The target is the lipid/polyisoprenoid-binding YceI-like domain-containing protein from Phenylobacterium sp.

Target sequence: MRRWMLVATTAGLLSACGQAEPPAPAPTQPTPAATEAAESEAISSPADLEGFTHATGEDLFGYYFPTQPVQIGDWRLDHIHIGGAMEFAAWEGGERTETYAPVMLEFSDVTSSISTNELGQEFHERSIRVLPTAYRVGDGDFRFVGRHPQIGDVRIDGMIDLAQLKAERDRGGLSQAEASPLLKTSAQIGPEAFRNLSFVWFGGD

Starting minibinder: MDRIDITEEEFRAYLREHPDDPRAALRRLEEHVGEPGREEVRRMLRLEALMPDPQPEDEDHYVELYRRLAERLRR

Here is the predicted structure of the unmutated complex.
Amino acid sequence: MRRWMLVATTAGLLSACGQAEPPAPAPTQPTPAATEAAESEAISSPADLEGFTHATGEDLFGYYFPTQPVQIGDWRLDHIHIGGAMEFAAWEGGERTETYAPVMLEFSDVTSSISTNELGQEFHERSIRVLPTAYRVGDGDFRFVGRHPQIGDVRIDGMIDLAQLKAERDRGGLSQAEASPLLKTSAQIGPEAFRNLSFVWFGGD
Amino acid sequence: MDRIDITEEEFRAYLREHPDDPRAALRRLEEHVGEPGREEVRRMLRLEALMPDPQPEDEDHYVELYRRLAERLRR
Repeated sequence: MRRWMLVATTAGLLSACGQAEPPAPAPTQPTPAATEAAESEAISSPADLEGFTHATGEDLFGYYFPTQPVQIGDWRLDHIHIGGAMEFAAWEGGERTETYAPVMLEFSDVTSSISTNELGQEFHERSIRVLPTAYRVGDGDFRFVGRHPQIGDVRIDGMIDLAQLKAERDRGGLSQAEASPLLKTSAQIGPEAFRNLSFVWFGGD
Repeated sequence: MDRIDITEEEFRAYLREHPDDPRAALRRLEEHVGEPGREEVRRMLRLEALMPDPQPEDEDHYVELYRRLAERLRR
């Protein structure tokens, strides 16, 4: 995570050159977009996902960090958060908010100010959460649909390696140096498509 | 007393008294556990920095952390 977040600062070096440079190299329009090629590969699944379902008996709680940078405009994906049984029960029972869900994506605005928490860790002050409009999470299946005006449409289909997750939880969340990806997905995140977007788990317990 | 000397209901009540700073409830929880519970609460505080914008609606998240601490201390 720490190394992944540090990648955000690259653009600052160009400004540091002091060239208030007009974009003479007419960068092709900042279409948010990665484009048609991405579109043609990622989300061709015909299955519409409706509703919210969660298979019980599996403890998926924690933070799932992407193993590669995912950035949509100025918004970088920090992680997918999956909650515990109570959070799933509340959501599926209709106790829903606009700011928190048992499955959601969290993005930071890499252009926003940096604050420091009480532990000395830096974070960007602006963040958003992409809440689900549908999900199916269980038996290793992970399927998520959401939307946010700043990100666009999100569809993620993947599998969680439950045996590996249990083993990592049983070892007490050992160092991430030995963490290997255990959530493996194909995803459409706004205009960007990912055939193989994987995540490592960090549970905090 | 068990390993946490406030109940889940008391912890939830504290969250509701301080809706703009749910991490204060975790800091208070540190005062109501012995070792090794204090180390675990401090670890939770470090992890909660991954959610830089805590909201009053996040109450169930913090109650889940309480429940996970209680379960861990039972082992």

Nothing here is measured: every structure and every outcome is a computed prediction.

We begin with p.Ala49Arg + p.His61Tyr, in binder helices 3 and 4. The starting design has no reliable placement on the target, so neither old residue has known partners. The predicted binding call is a loss. The variant also lacks a placement, leaving no contacts to explain the result, and we keep the parent sequence.

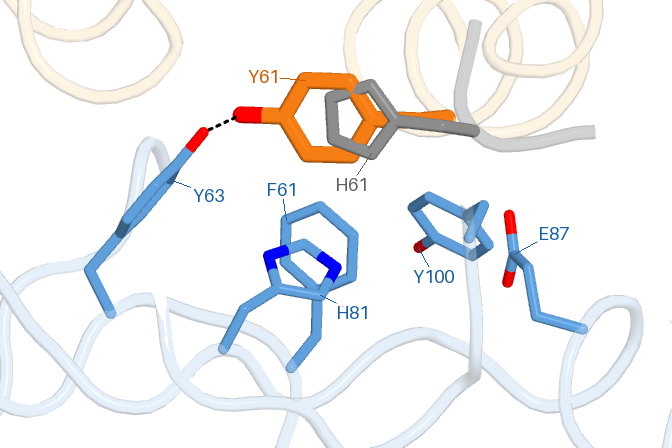
The p.His61Tyr edit with target Phe61, Tyr63 and Tyr100; in close-ups, old side chains are gray, new ones orange and target residues blue. Throughout, dashed lines are the polar contacts of just the one model drawn; the text follows the consensus of the predictions, so the two can differ.

Step 2, p.Pro36Glu + p.Glu64Met, alters the same helices, again at positions without known contacts. In the model, the pair appears detrimental to binding and is dropped. Docking remains uncertain, so the cause is unclear.

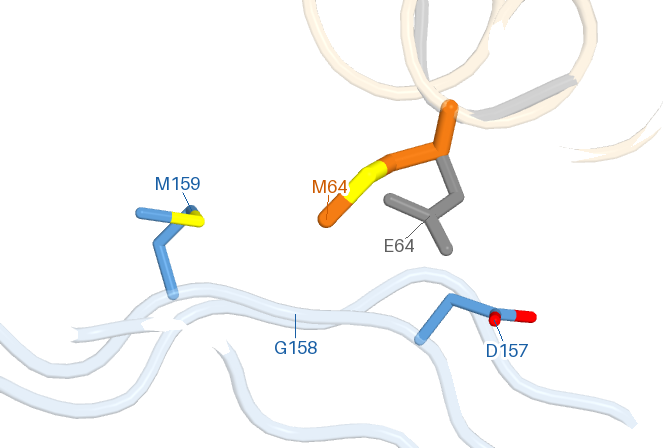
The p.Glu64Met edit with target Asp157, Gly158 and Met159, the old binder overlaid on the new pose.

Step 3, p.Leu50Arg + p.Asp60Arg, replaces a hydrophobic residue in helix 3 and an acid in helix 4, neither with an assigned partner. Under this variant, interaction with the target is expected to be essentially unaffected. The added positive charge brings no definite binding mode, and the parent sequence stays.

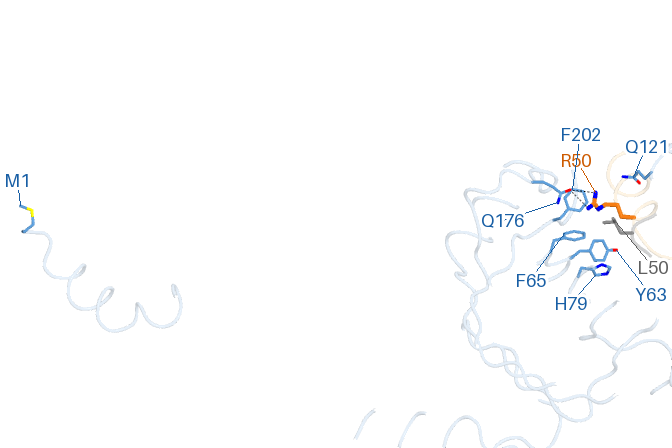
The p.Leu50Arg edit with target Tyr63, Phe65 and Phe202.

Step 4, p.Leu50Val + p.Met51Ala, shrinks two residues, still without known partners, where helix 3 meets the following loop. By prediction, this likely makes a tighter binder than the parent sequence, and we adopt it. A credible pose emerges, with binder Val50 against target Tyr63, Phe65 and Phe202, and binder Ala51 against Tyr63. Nonpolar side chains suit this aromatic patch, but the old ones are nonpolar too, so that alone cannot explain the gain.

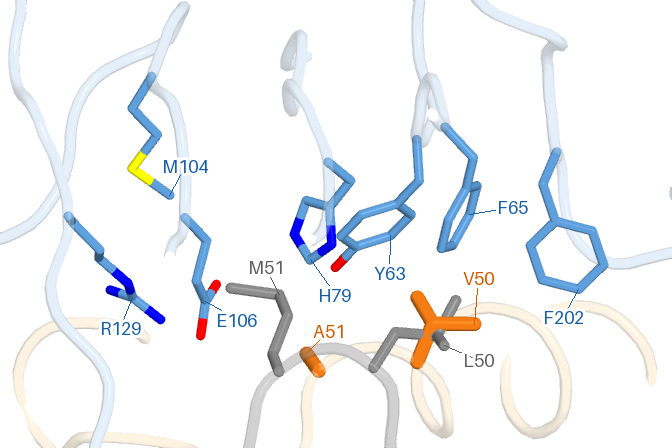
The p.Leu50Val + p.Met51Ala edits with target Tyr63, Phe65 and Phe202.

Step 5 is p.Leu47Val + p.Asp53Pro + p.Glu64Met. Binder Leu47, in helix 3, touches target Phe61, Tyr63 and Phe202 through Gly204. The binder's loop residue Asp53 grazes target Arg129, and its Glu64 lies against target Gly84, Met86 and Glu87. In the model, the trio seems to enhance affinity and is kept.

The pose shifts. Binder Val47 retains target Tyr63, Gly203 and Gly204, binder Pro53 meets target Phe123, and binder Met64 meets target Phe61 and Glu87. Binder Arg67 gains a salt bridge to Glu87, and binder Asp60 replaces Asp58 against target Tyr100. Removing an acid beside Glu87 may help in this pose, although the same edit belongs to the losing pair in step 2.

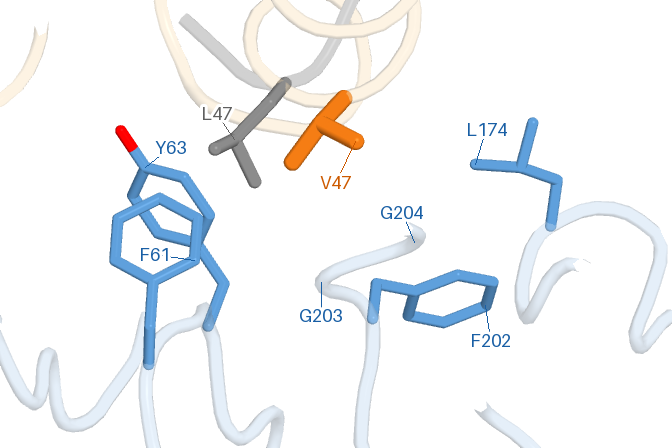
The p.Leu47Val edit with target Tyr63, Phe202, Gly203 and Gly204.

Step 6 is p.Glu48Phe + p.Asp58Ser. Binder Glu48, in helix 3, touches and hydrogen-bonds to target Tyr63, while the binder's loop residue Asp58 forms a salt bridge with target Arg129. The computed binding call is a large loss, and the pair is discarded. No dependable pose survives. Serine cannot replace the acid's charge, a plausible cause, though the phenylalanine may contribute.

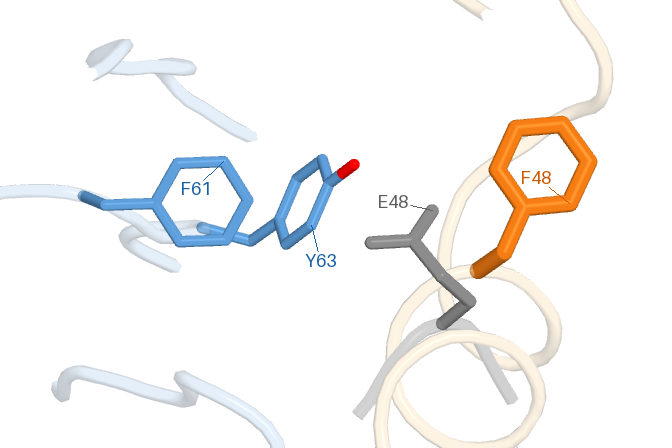
The p.Glu48Phe edit with target Phe61 and Tyr63.

Step 7, p.Asp20Asn + p.Glu57Gly, changes two binder loops. Asp20 has no lasting target contact, and Glu57 rests on target Thr99. The pair appears strongly detrimental to predicted binding, so the parent sequence stands. The binder loses its defined placement. So little contact hardly explains this, but glycine may make the loop too flexible.

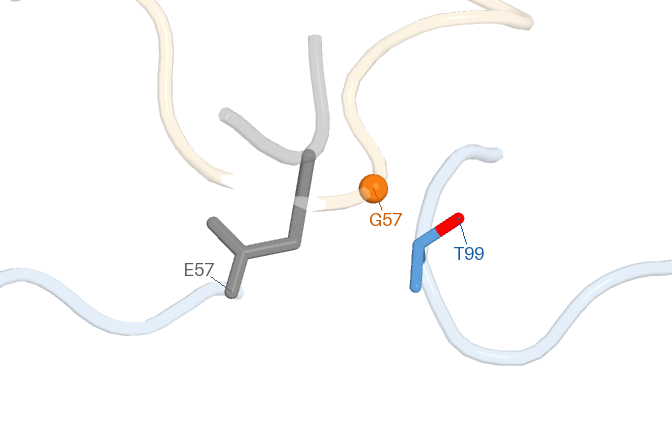
The p.Glu57Gly edit with target Thr99.

Step 8 is p.Glu48Arg + p.Pro52Ala + p.Glu57Lys. Binder Glu48 and Glu57 contact target Tyr63 and Thr99 respectively, and the binder's loop residue Pro52 lies on target Asp78. Under this variant, interaction is predicted to be heavily disfavoured, and we set it aside. The pose becomes unreliable. The charge reversals or the loss of proline's rigidity could be responsible.

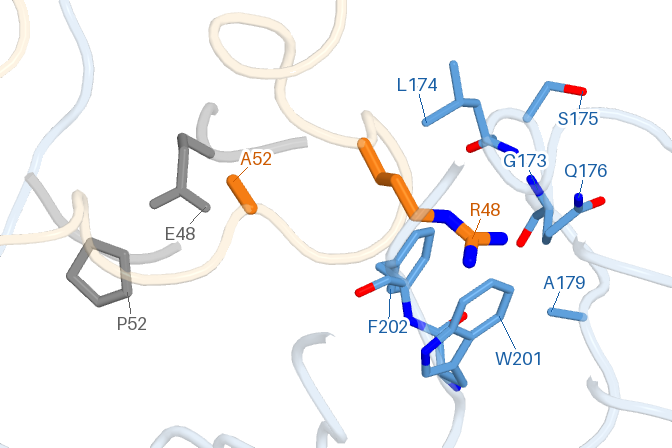
The p.Glu48Arg + p.Pro52Ala edits with target Leu174, Trp201 and Phe202, the variant overlaid on the earlier pose.

Step 9, p.Pro53Leu + p.Leu65Phe, alters binder Pro53, which sits on target Phe123, and binder Leu65, which touches target Phe61 from helix 4. This likely makes a far looser binder in the model, and it is not kept. No convincing pose remains. Both replacements are nonpolar, suggesting that side-chain shape or loop stiffness matters as well as hydrophobicity.

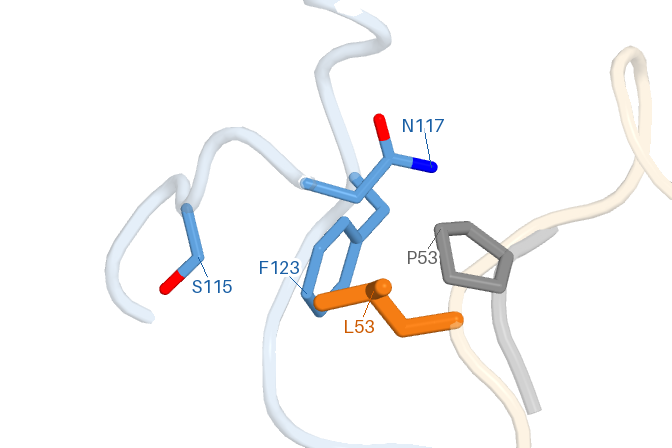
The p.Pro53Leu edit with target Ser115, Asn117 and Phe123, the variant overlaid on the earlier pose.

Step 10, p.Ala51Leu + p.Gln55Leu, lies within the binder loop. Ala51 touches target Tyr63, and Gln55 only brushes target Glu125 and Ser127. The pair seems to enhance computed affinity and joins the parent sequence.

Binder Leu51 keeps Tyr63, while binder Leu55 settles against target Ser127 and Arg129. Elsewhere, binder Arg43 reaches target Gly204, binder Pro52 reaches target Glu106, and binder Asp60 hydrogen-bonds to target Thr97. Binder Glu48 loses its hold on Tyr63, and binder Val50 leaves target Phe65. The leucines probably bury more nonpolar surface, though their contributions cannot be separated.

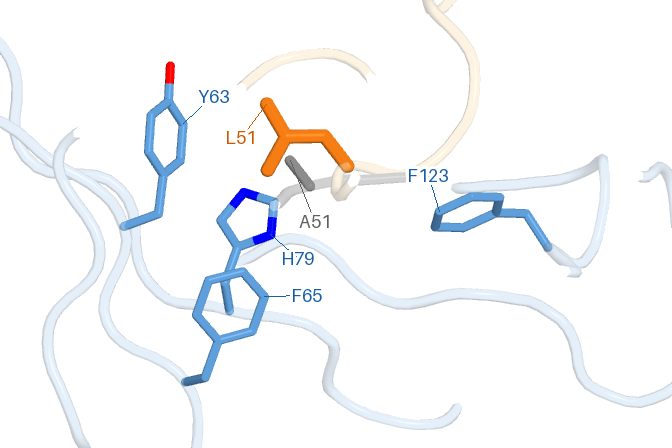
The p.Ala51Leu edit with target Tyr63, Phe65 and His79.

Step 11, p.Leu51Val + p.Asp58Ser, concerns binder Leu51, against target Tyr63, and binder Asp58, paired with target Arg129. The predicted binding call is a large loss, and we keep the parent sequence. The pose is lost, as in step 6. The shared serine edit casts suspicion on the broken salt bridge, although neither step tests it alone.

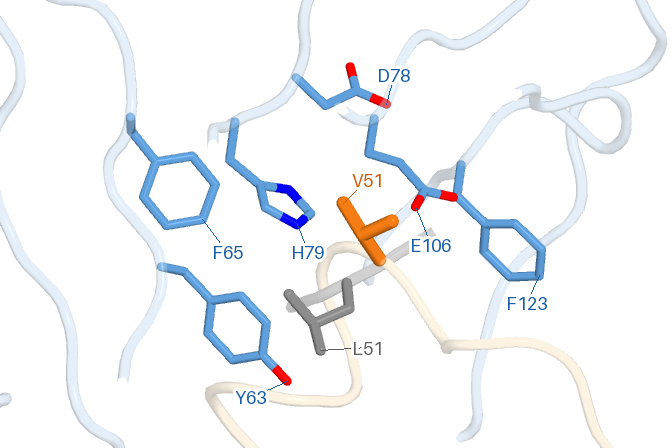
The p.Leu51Val edit with target Tyr63, Phe65 and His79.

Step 12 is p.Pro53Tyr + p.Glu57Phe + p.Arg68Ile. Binder Pro53 contacts target Phe123, and binder Glu57 now just skims target Thr99. Binder Arg68, in helix 4, forms salt bridges with target Asp59 and Asp205 and touches Phe61, though it sits near the target's like-charged Arg169. The trio appears severely detrimental to modelled binding and is dropped. No placement can be trusted. Isoleucine cannot pair with acids, and the new aromatic rings may disturb the loop.

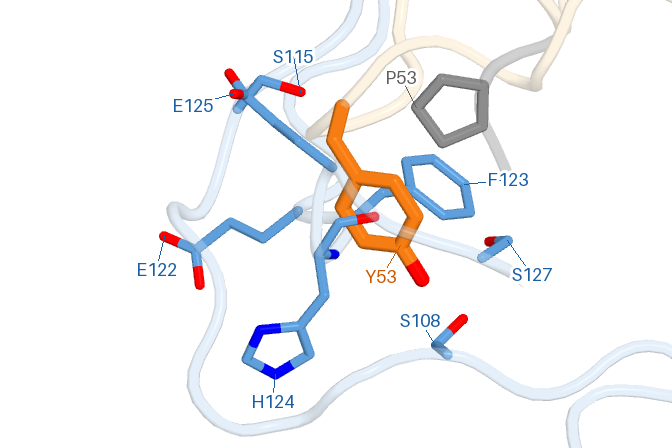
The p.Pro53Tyr edit with target Ser115, Phe123 and Glu125, the variant overlaid on the earlier pose.

Step 13 is p.Arg43Gln + p.Arg68His. From helix 3, binder Arg43 hydrogen-bonds to the backbone of target Gly172 and Gly204 and lies against Leu174, Gly204 and Asp205. Binder Arg68 bridges target Asp59 and Asp205. Under this variant, interaction is expected to be strongly disfavoured, so the parent sequence stays. The pose is again undefined. Both replacements are shorter and largely uncharged, which probably suits the target's acidic C-terminal end poorly.

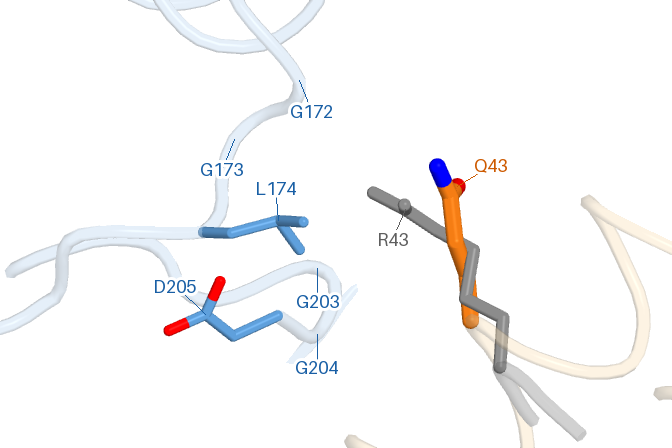
The p.Arg43Gln edit with target Gly172, Leu174, Gly204 and Asp205.

Step 14, p.Glu48Ile + p.Val50Leu, returns to helix 3. Binder Glu48 now makes only glancing contact with target Tyr63, and binder Val50 touches target Phe202. This likely makes a tighter binder, as modelled, and is carried forward.

Binder Ile48 has no persistent contact, and the restored Leu50 keeps Phe202. Binder Leu51 adds target Phe65 and His79, and binder His61 hydrogen-bonds to Tyr63, while the contacts with target Glu106 and Thr97 lapse. The benefit may therefore be indirect, through better seating of neighbouring residues. Evidently Glu48 is dispensable here, and the gain in step 4 is no general rule that smaller is better.

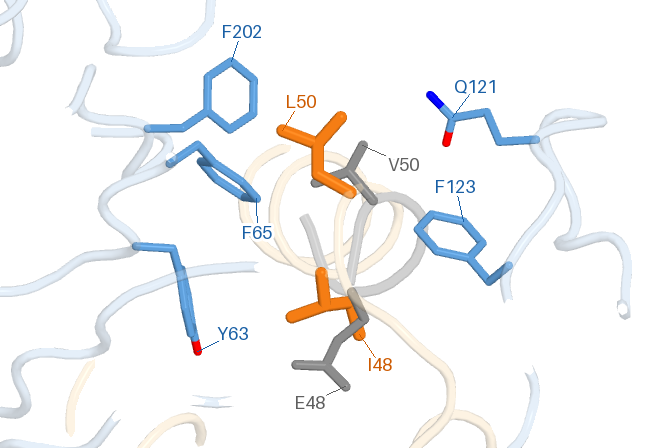
The p.Glu48Ile + p.Val50Leu edits with target Tyr63, Phe65 and Phe202.

Step 15 is p.Glu57His + p.Arg72His. Binder Glu57 grazes target Thr99, and binder Arg72, in helix 4, forms a salt bridge with target Asp205. The pair seems to diminish predicted affinity sharply and is discarded.

Binder His57 finds no steady partner, and His72 touches Asp205 without a salt bridge. Binder Arg68 trades its bridge to Asp205 for a backbone hydrogen bond, while binder Arg43 gains a bridge there. That compensation is apparently insufficient, though the edit at 57 may also be costly.

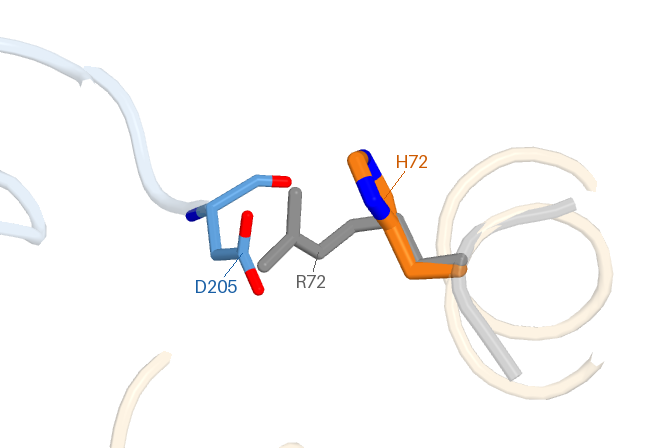
The p.Arg72His edit with target Asp205.

The best design comes from step 14, with a confidently modelled interface and far better predicted binding than the start. Its net edits are p.Leu47Val + p.Glu48Ile + p.Met51Leu + p.Asp53Pro + p.Gln55Leu + p.Glu64Met.

Final sequence: MDRIDITEEEFRAYLREHPDDPRAALRRLEEHVGEPGREEVRRMLRVIALLPPPLPEDEDHYVMLYRRLAERLRR

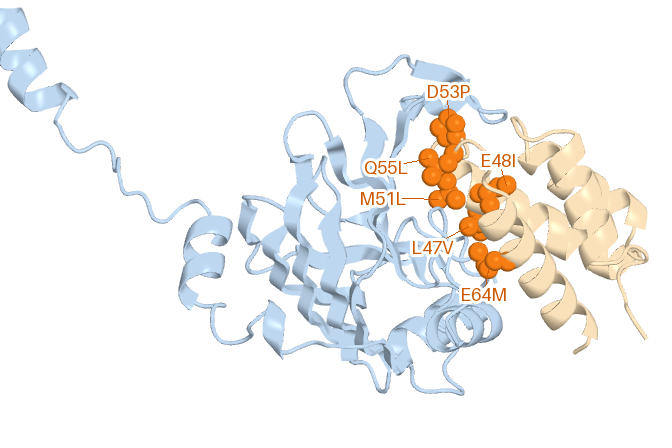
The whole final complex, with the target pale blue, the binder pale orange and side chains that differ from the start as orange spheres.

For this target, the predictions favour nonpolar side chains over its aromatic surface. Binder Val47, Leu50 and Leu51 cover the patch of target Tyr63, Phe65 and Phe202, while binder Met64 and Leu65 cover target Phe61. Binder His61 adds a hydrogen bond to Tyr63. In the binder loop, they favour prolines at 52 and 53, against target Asp78 and Phe123, and leucine at 55, against target Ser127 and Arg129.

Around this core, they favour complementary charges: binder Asp58 with target Arg129, binder Arg67 with target Glu87, and binder Arg68 and Arg72 with target Asp205, Arg68 also reaching target Asp59. Binder Arg27 pairs with target Glu118, though it is never varied.

The changes to avoid are removing the charge at binder positions 43, 58, 68 or 72, replacing either of those prolines, and substituting Glu57, whose variants all fare badly despite its slight contact. Since every edit is tested alongside others, these remain inferences from predicted outcomes.